The target, a cytoplasmic protein from an Actinomycetota bacterium (possibly just one domain of it): MSDGDWRLMGQERYLADAVLTWATWRPVKPGWDHDHCAFCQAEISDRPIDEHTAYNAAWVTSPDQANWICPVCFADFQVRFRWNVAQAE

The starting design, a 93-residue helical minibinder: QDEAERLIDLWLELIEEAMKLLRKLAEEYPDDVKVISKVEYHIKQLERFEEFLEYMRENGASLKDVEELIKNLIRFFKIMRRELKEAIKKSNQ

The site takes in the target's N-terminal loop around W6 and M9, a helical turn at R13 and Y14, a loop from K29 to H34, and the strand residues H36 and Q41. The binder covers it with its second and third helices. Every structure and change in binding here is a prediction, not a measurement. Swaps are always in the binder, and each mutant is built on and compared with the best design so far, the incumbent.

Q: Binder K38 salt-bridges to target D33 and hydrogen-bonds to H34, while binder E83 hydrogen-bonds to target H34 and H36. How would you describe the impact of K38Y and E83D?

A: Positive, by prediction, and both swaps carry forward. The tyrosine lies against target W32 and H34 and hydrogen-bonds to D33 and H34, backbone included. The shorter aspartate keeps both histidines without crowding the target's negative E43. Either change could explain the gain.

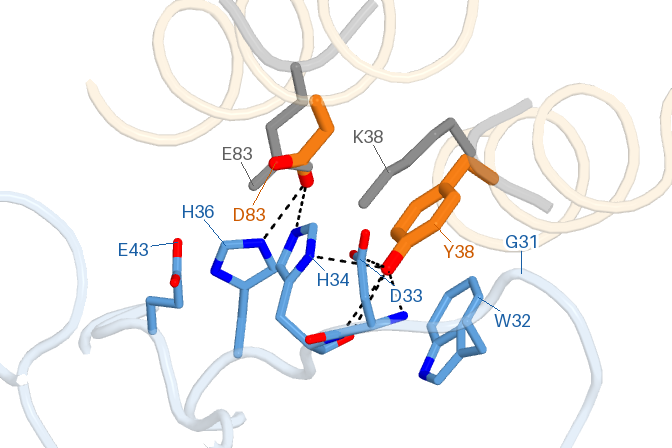
K38Y and E83D near target W32, D33, H34 and H36, with old side chains gray, new ones orange and target residues blue. In every panel, a dashed line is a polar contact in that particular model; the discussion ignores those that don't recur across predictions.

Q: Binder Y38 grips target W32, D33 and H34, and binder D65 hydrogen-bonds to target S2 and G4. Would you expect Y38M and D65H to help?

A: No, they should hinder engagement severely. No reliable complex emerges, so there are no new contacts to explain the drop or apportion it.

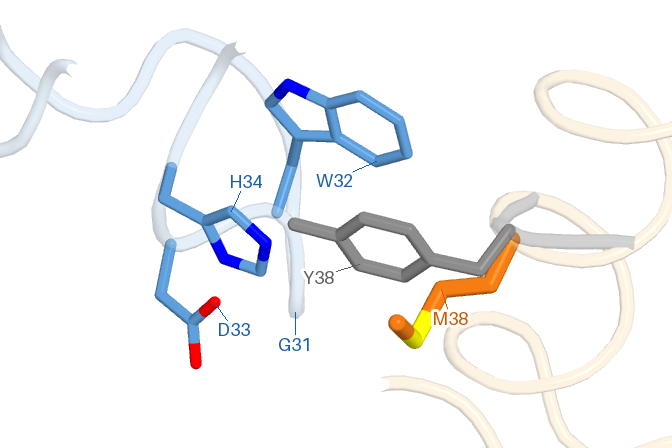
Y38M, overlaid on the incumbent's pose, beside target W32, D33 and H34.

Q: Binder E68 rests on target G4 and W6, and binder R75 lies on W6 while hydrogen-bonding to the C40 backbone. With E68L and R75V, which way would binding move?

A: Probably nowhere, and the incumbent stays. Leucine keeps the glutamate's partners, and valine touches target W6 and Q41. Nonpolar contact may make up for the lost hydrogen bond.

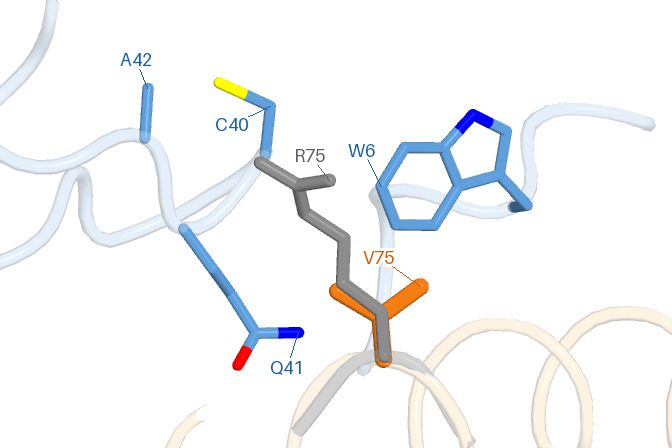
R75V beside target W6, C40 and Q41.

Q: Binder R82 contacts target E43 and H52, and binder E86 pairs with target R47 but sits near the negative D33. What is the impact of R82K and E86R?

A: Negligible, in the prediction. Lysine keeps a hydrogen bond to target H52, while the new arginine takes over the salt bridge to E43 but approaches the positive R47. The charge effects may simply cancel.

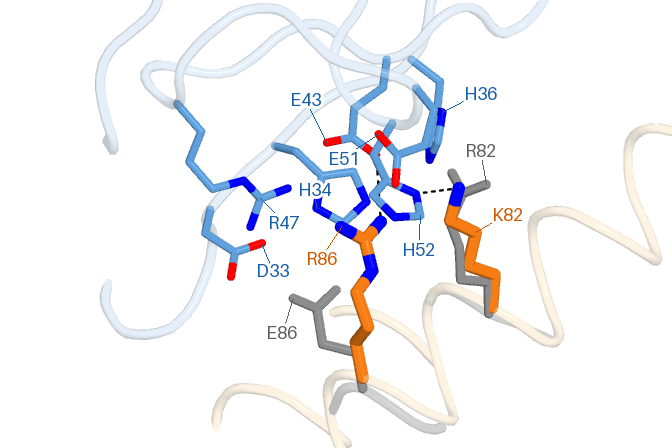
R82K and E86R among target D33, E43, R47 and H52.

Q: Binder E27 has no lasting contact with the target, and binder L69 sits against target M9. Should E27K and L69M help?

A: No, predicted binding falls sharply. The lysine stays clear of the target and the methionine still meets M9, so the contacts leave this unexplained.

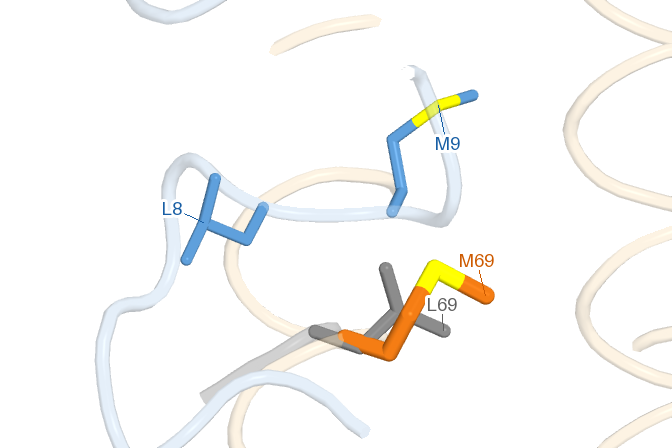
L69M next to target L8 and M9.

Q: Binder F49 and L69 both touch target M9, and binder E51 salt-bridges to target R13. Suppose the incumbent acquires F49Y, E51Y and L69I: where does binding go?

A: Far downward, most likely, with no trustworthy pose. Removing the charge that pairs with R13 or reshaping the surface around M9 could be responsible.

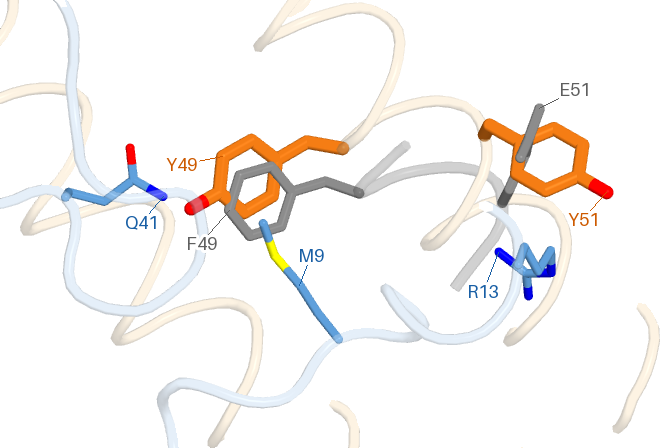
F49Y and E51Y near target M9 and R13.

Q: Binder Y41 lies against target W32 and H36, and binder R48 against target Y14. How would you describe the effect of Y41R and R48Q?

A: Strongly negative, by prediction. The new residues still reach target W32 and Y14, but position 41 lets go of H36, and binder Y38 loses W32 and the D33 backbone. The fit along this loop may be disturbed, though neither swap is tested alone.

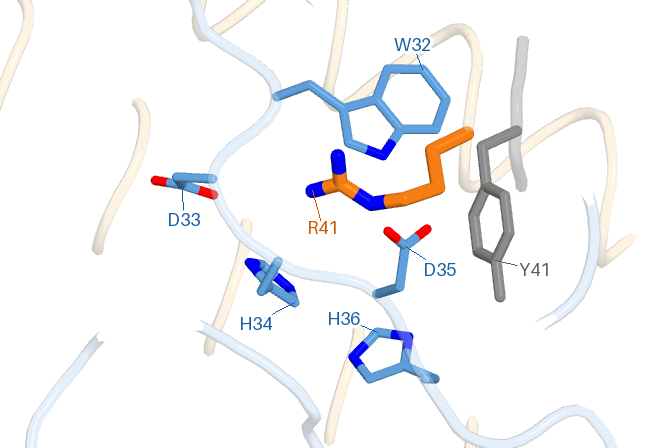
Y41R beside target W32, H34 and H36.

Q: Binder Y38 holds the target's W32 to H34 stretch, and binder F52 covers target M1, M9 and G10. Would Y38W and F52Y improve engagement?

A: No, it should be much poorer, and the complex cannot be placed with confidence. Both swaps add bulk, so crowding is plausible, but there are no contacts to confirm it.

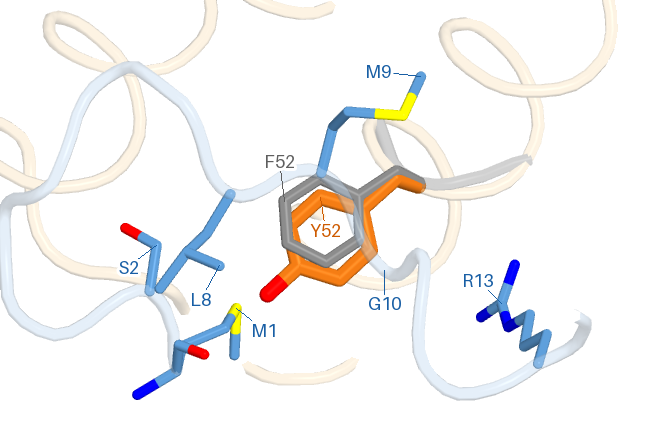
F52Y, overlaid on the incumbent's pose, near target M1, M9 and G10.

Q: Binder Y41 meets target W32 and H36, and binder D83 hydrogen-bonds to target H34 and H36. Which direction does binding take with Y41M and D83S?

A: Steeply downward, in the prediction. Methionine touches target W32 and H34, serine only grazes its neighbors, and binder Y38 again slips off W32. Serine is probably too short to hold the histidines, though the methionine may share the blame.

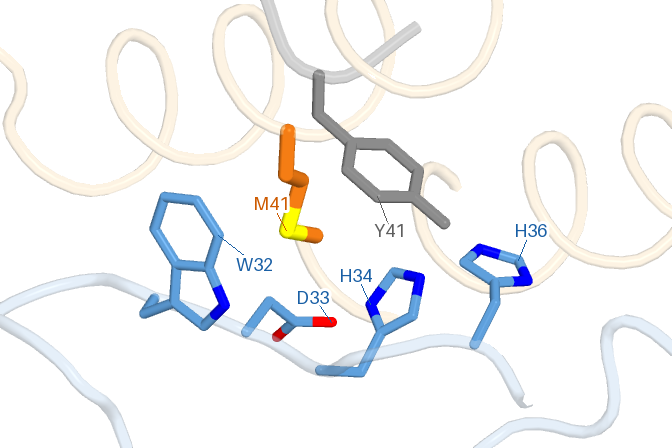
Y41M among target W32, H34 and H36.

Q: Binder R48 rests on target Y14, and binder Y55 on target M1. What impact do R48K and Y55R have?

A: A large negative one, most likely. Lysine keeps Y14, but the new arginine sits near the target's positive R13, and binder contacts with target M1 and S2 fall away. Repulsion and a loosened N-terminus are reasonable suspects, as is losing the arginine at 48.

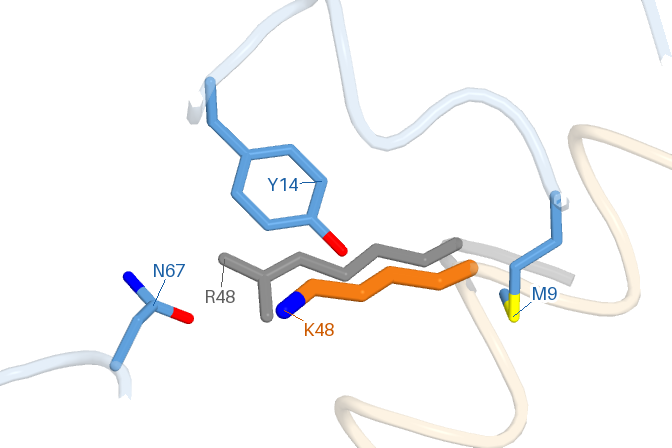
R48K near target M9, Y14 and N67.

Q: Binder Y38 engages target W32, D33 and H34, and binder R75 engages target W6 and C40. Would you expect Y38S and R75L to help?

A: No, predicted engagement seems unaffected. Serine makes no lasting contact, leucine lies on target W6 and Q41, and binder R48 gains a hydrogen bond to target N67. Either these gains compensate, or the tyrosine matters less than its contacts suggest.

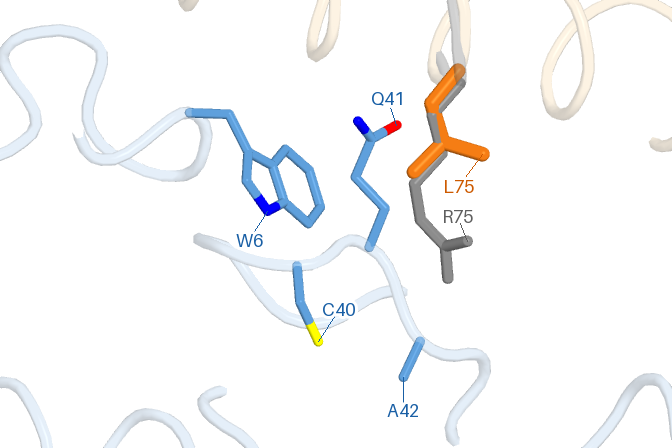
R75L beside target W6, C40 and Q41.

Q: Binder F49 touches target M9, binder R75 meets target W6 and C40, and binder I79 lies on target H36 and Q41. If the incumbent acquires F49K, R75V and I79V, which way does binding move?

A: Upward, by prediction, and all three swaps join the incumbent. Lysine still touches target M9, V75 meets W6 and Q41, and V79 keeps H36 and Q41. Binder L53 now reaches M9, and binder R48 bonds to target N67. Slimmer side chains may let the helices settle better, but no single swap can take the credit.

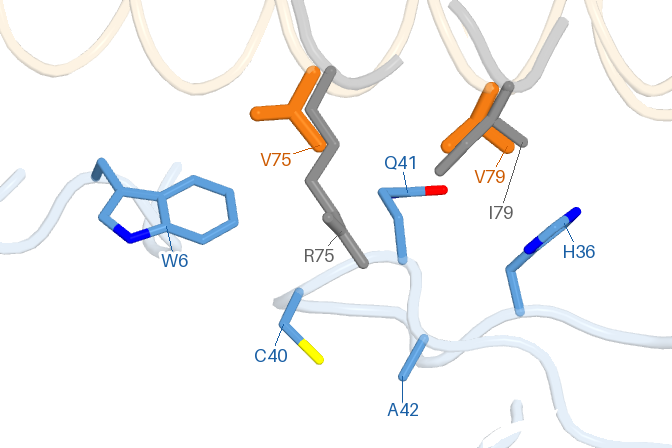
R75V and I79V against target W6, H36 and Q41.

Q: Binder S37 touches target W32, and binder Y38 spans W32 to H34. How would you rate the impact of S37T and Y38R?

A: Negligible, most likely, so the incumbent stands. Threonine keeps target W32 and adds a hydrogen bond to the G31 backbone, while arginine bonds to H34. Together they appear to cover for the tyrosine.

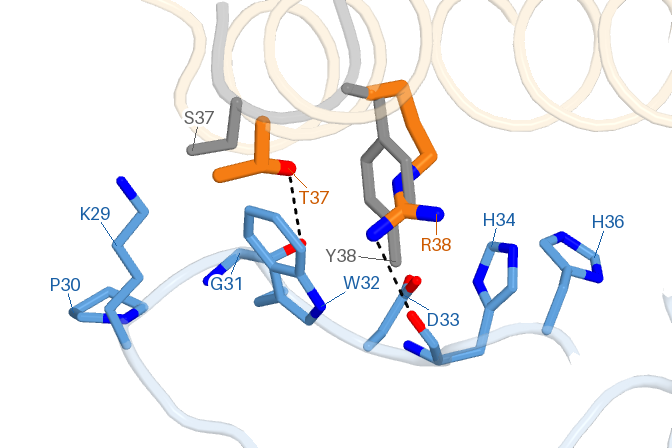
S37T and Y38R along target G31, W32 and H34.

Q: Binder S37, Y38 and Y41 all lean on target W32, with Y38 also bonding to D33 and H34. Should S37V, Y38Q and Y41Q help?

A: No, modelled engagement is about the same. Valine covers target G31 and W32, Q41 of the binder stays on W32, and Q38 merely brushes D33 and H34. The valine's added packing may offset losing both rings.

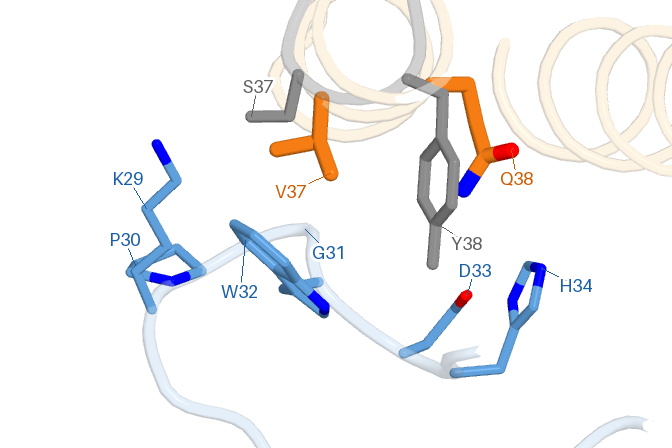
S37V and Y38Q along target G31, W32, D33 and H34.

Q: Binder D65 now only skims target S2, and binder L69 rests on target M9. Where would D65I and L69A send binding?

A: Probably nowhere. Isoleucine spreads over target M1, S2 and D3, and alanine still reaches M9. A gain at one position may balance a loss at the other, or position 69 may tolerate shrinking better than other changes of shape.

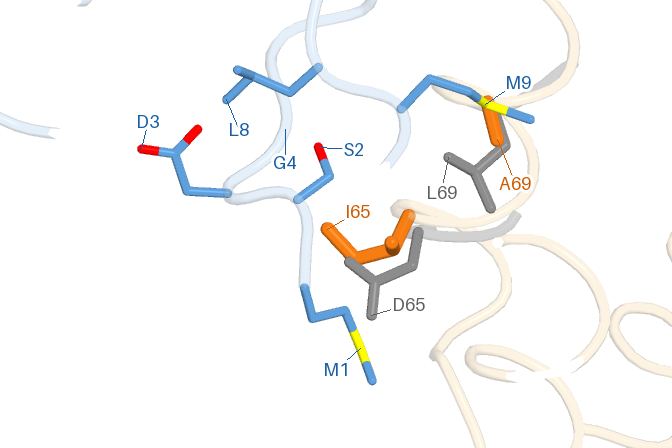
D65I and L69A near target M1, S2, D3 and M9.

Q: Binder L73 touches target M9, binder F76 grazes target Q41, and binder D83 hydrogen-bonds to target H34 and H36. What is the effect of L73I, F76D and D83H?

A: Heavily negative, in the prediction, with no dependable pose. Putting a charge in place of a nonpolar ring, or losing the acid that holds the histidines, could be costly, but the cause stays open.

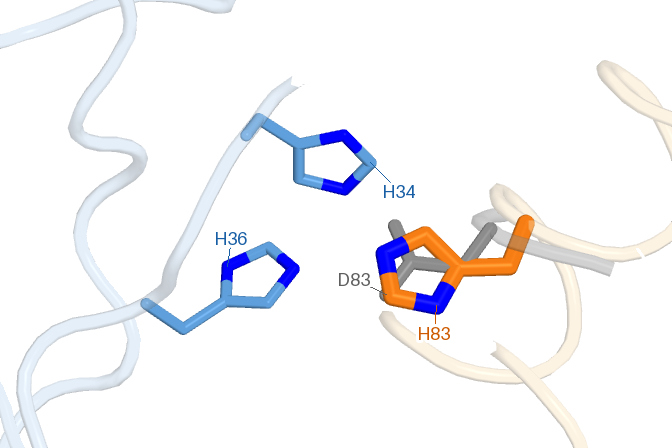
D83H, overlaid on the incumbent's pose, beside target H34 and H36.

Q: Binder Y41 lies on target W32, and binder L73 on target M9. Would you expect Y41L and L73V to help?

A: No, they should hinder engagement. Leucine touches target W32 and H34 and valine keeps M9, but binder Y38 loses W32 and its backbone hydrogen bonds. The replacement at 41 may be unsettling its neighbor, or valine may cover M9 less well.

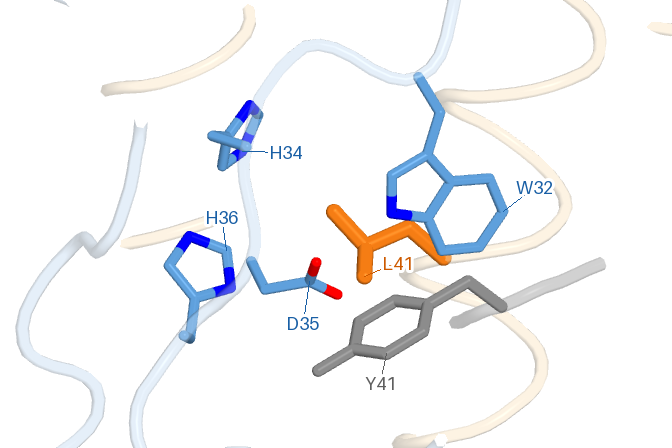
Y41L beside target W32, H34 and H36.

Q: Binder V33 touches target P30, binder E68 meets target G4 and the W6 backbone, and binder F76 skims target Q41. With V33N, E68L and F76V, which way does binding go?

A: Most likely it stays flat, and the swaps are dropped. Asparagine keeps target P30, leucine lies across S2, G4 and W6, and valine still only grazes Q41. These positions seem to allow some variety.

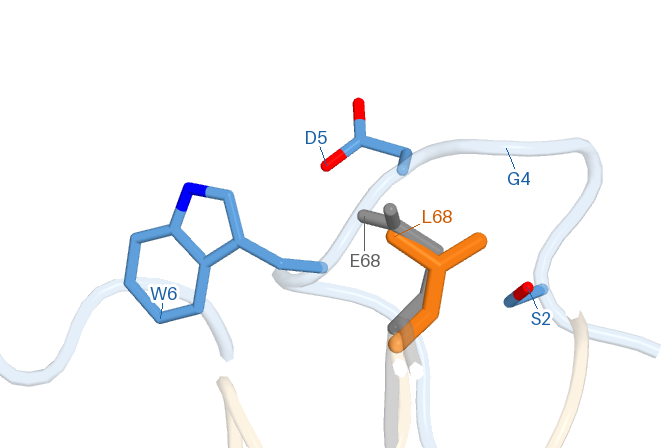
E68L near target S2, G4 and W6.

The best design overall carries K38Y, F49K, R75V, I79V and E83D. It is predicted to bind far better than the start, with a confidently modelled interface.

Its sequence: QDEAERLIDLWLELIEEAMKLLRKLAEEYPDDVKVISYVEYHIKQLERKEEFLEYMRENGASLKDVEELIKNLIVFFKVMRRDLKEAIKKSNQ

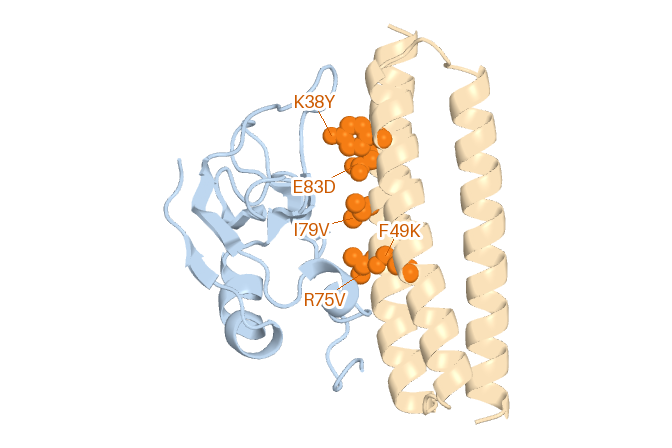
The final complex, with the target pale blue, the binder pale orange and the side chains that differ from the start as orange spheres.

So what does this target want? Since every mutant combines swaps, the preferences at single positions are inferences. The predictions favor close packing around target M9, supplied by binder F52, L53, L69, L73 and K49, whose long side chain can pack despite its charged tip. Binder N72 hydrogen-bonds to the backbone of target W6 and R7, and compact nonpolar residues at binder 75 and 79 suit the surface formed by target W6, H36 and Q41.

They also favor keeping an acid at binder 83 for target H34 and H36, an acid at 51 for R13, an arginine at 48 for Y14 and N67, and a tyrosine at 55 for M1. Tyrosines at binder 38 and 41 fit the target's W32 loop well, although polar replacements hold level in some combinations.

The changes to avoid, going by the predictions, are extra bulk at binder 38 and 52, methionine at 38, methionine or isoleucine at 69, arginine, methionine or leucine at 41, a charge at 76, and a positive residue facing target R13. Each appears only in mutants predicted to bind worse.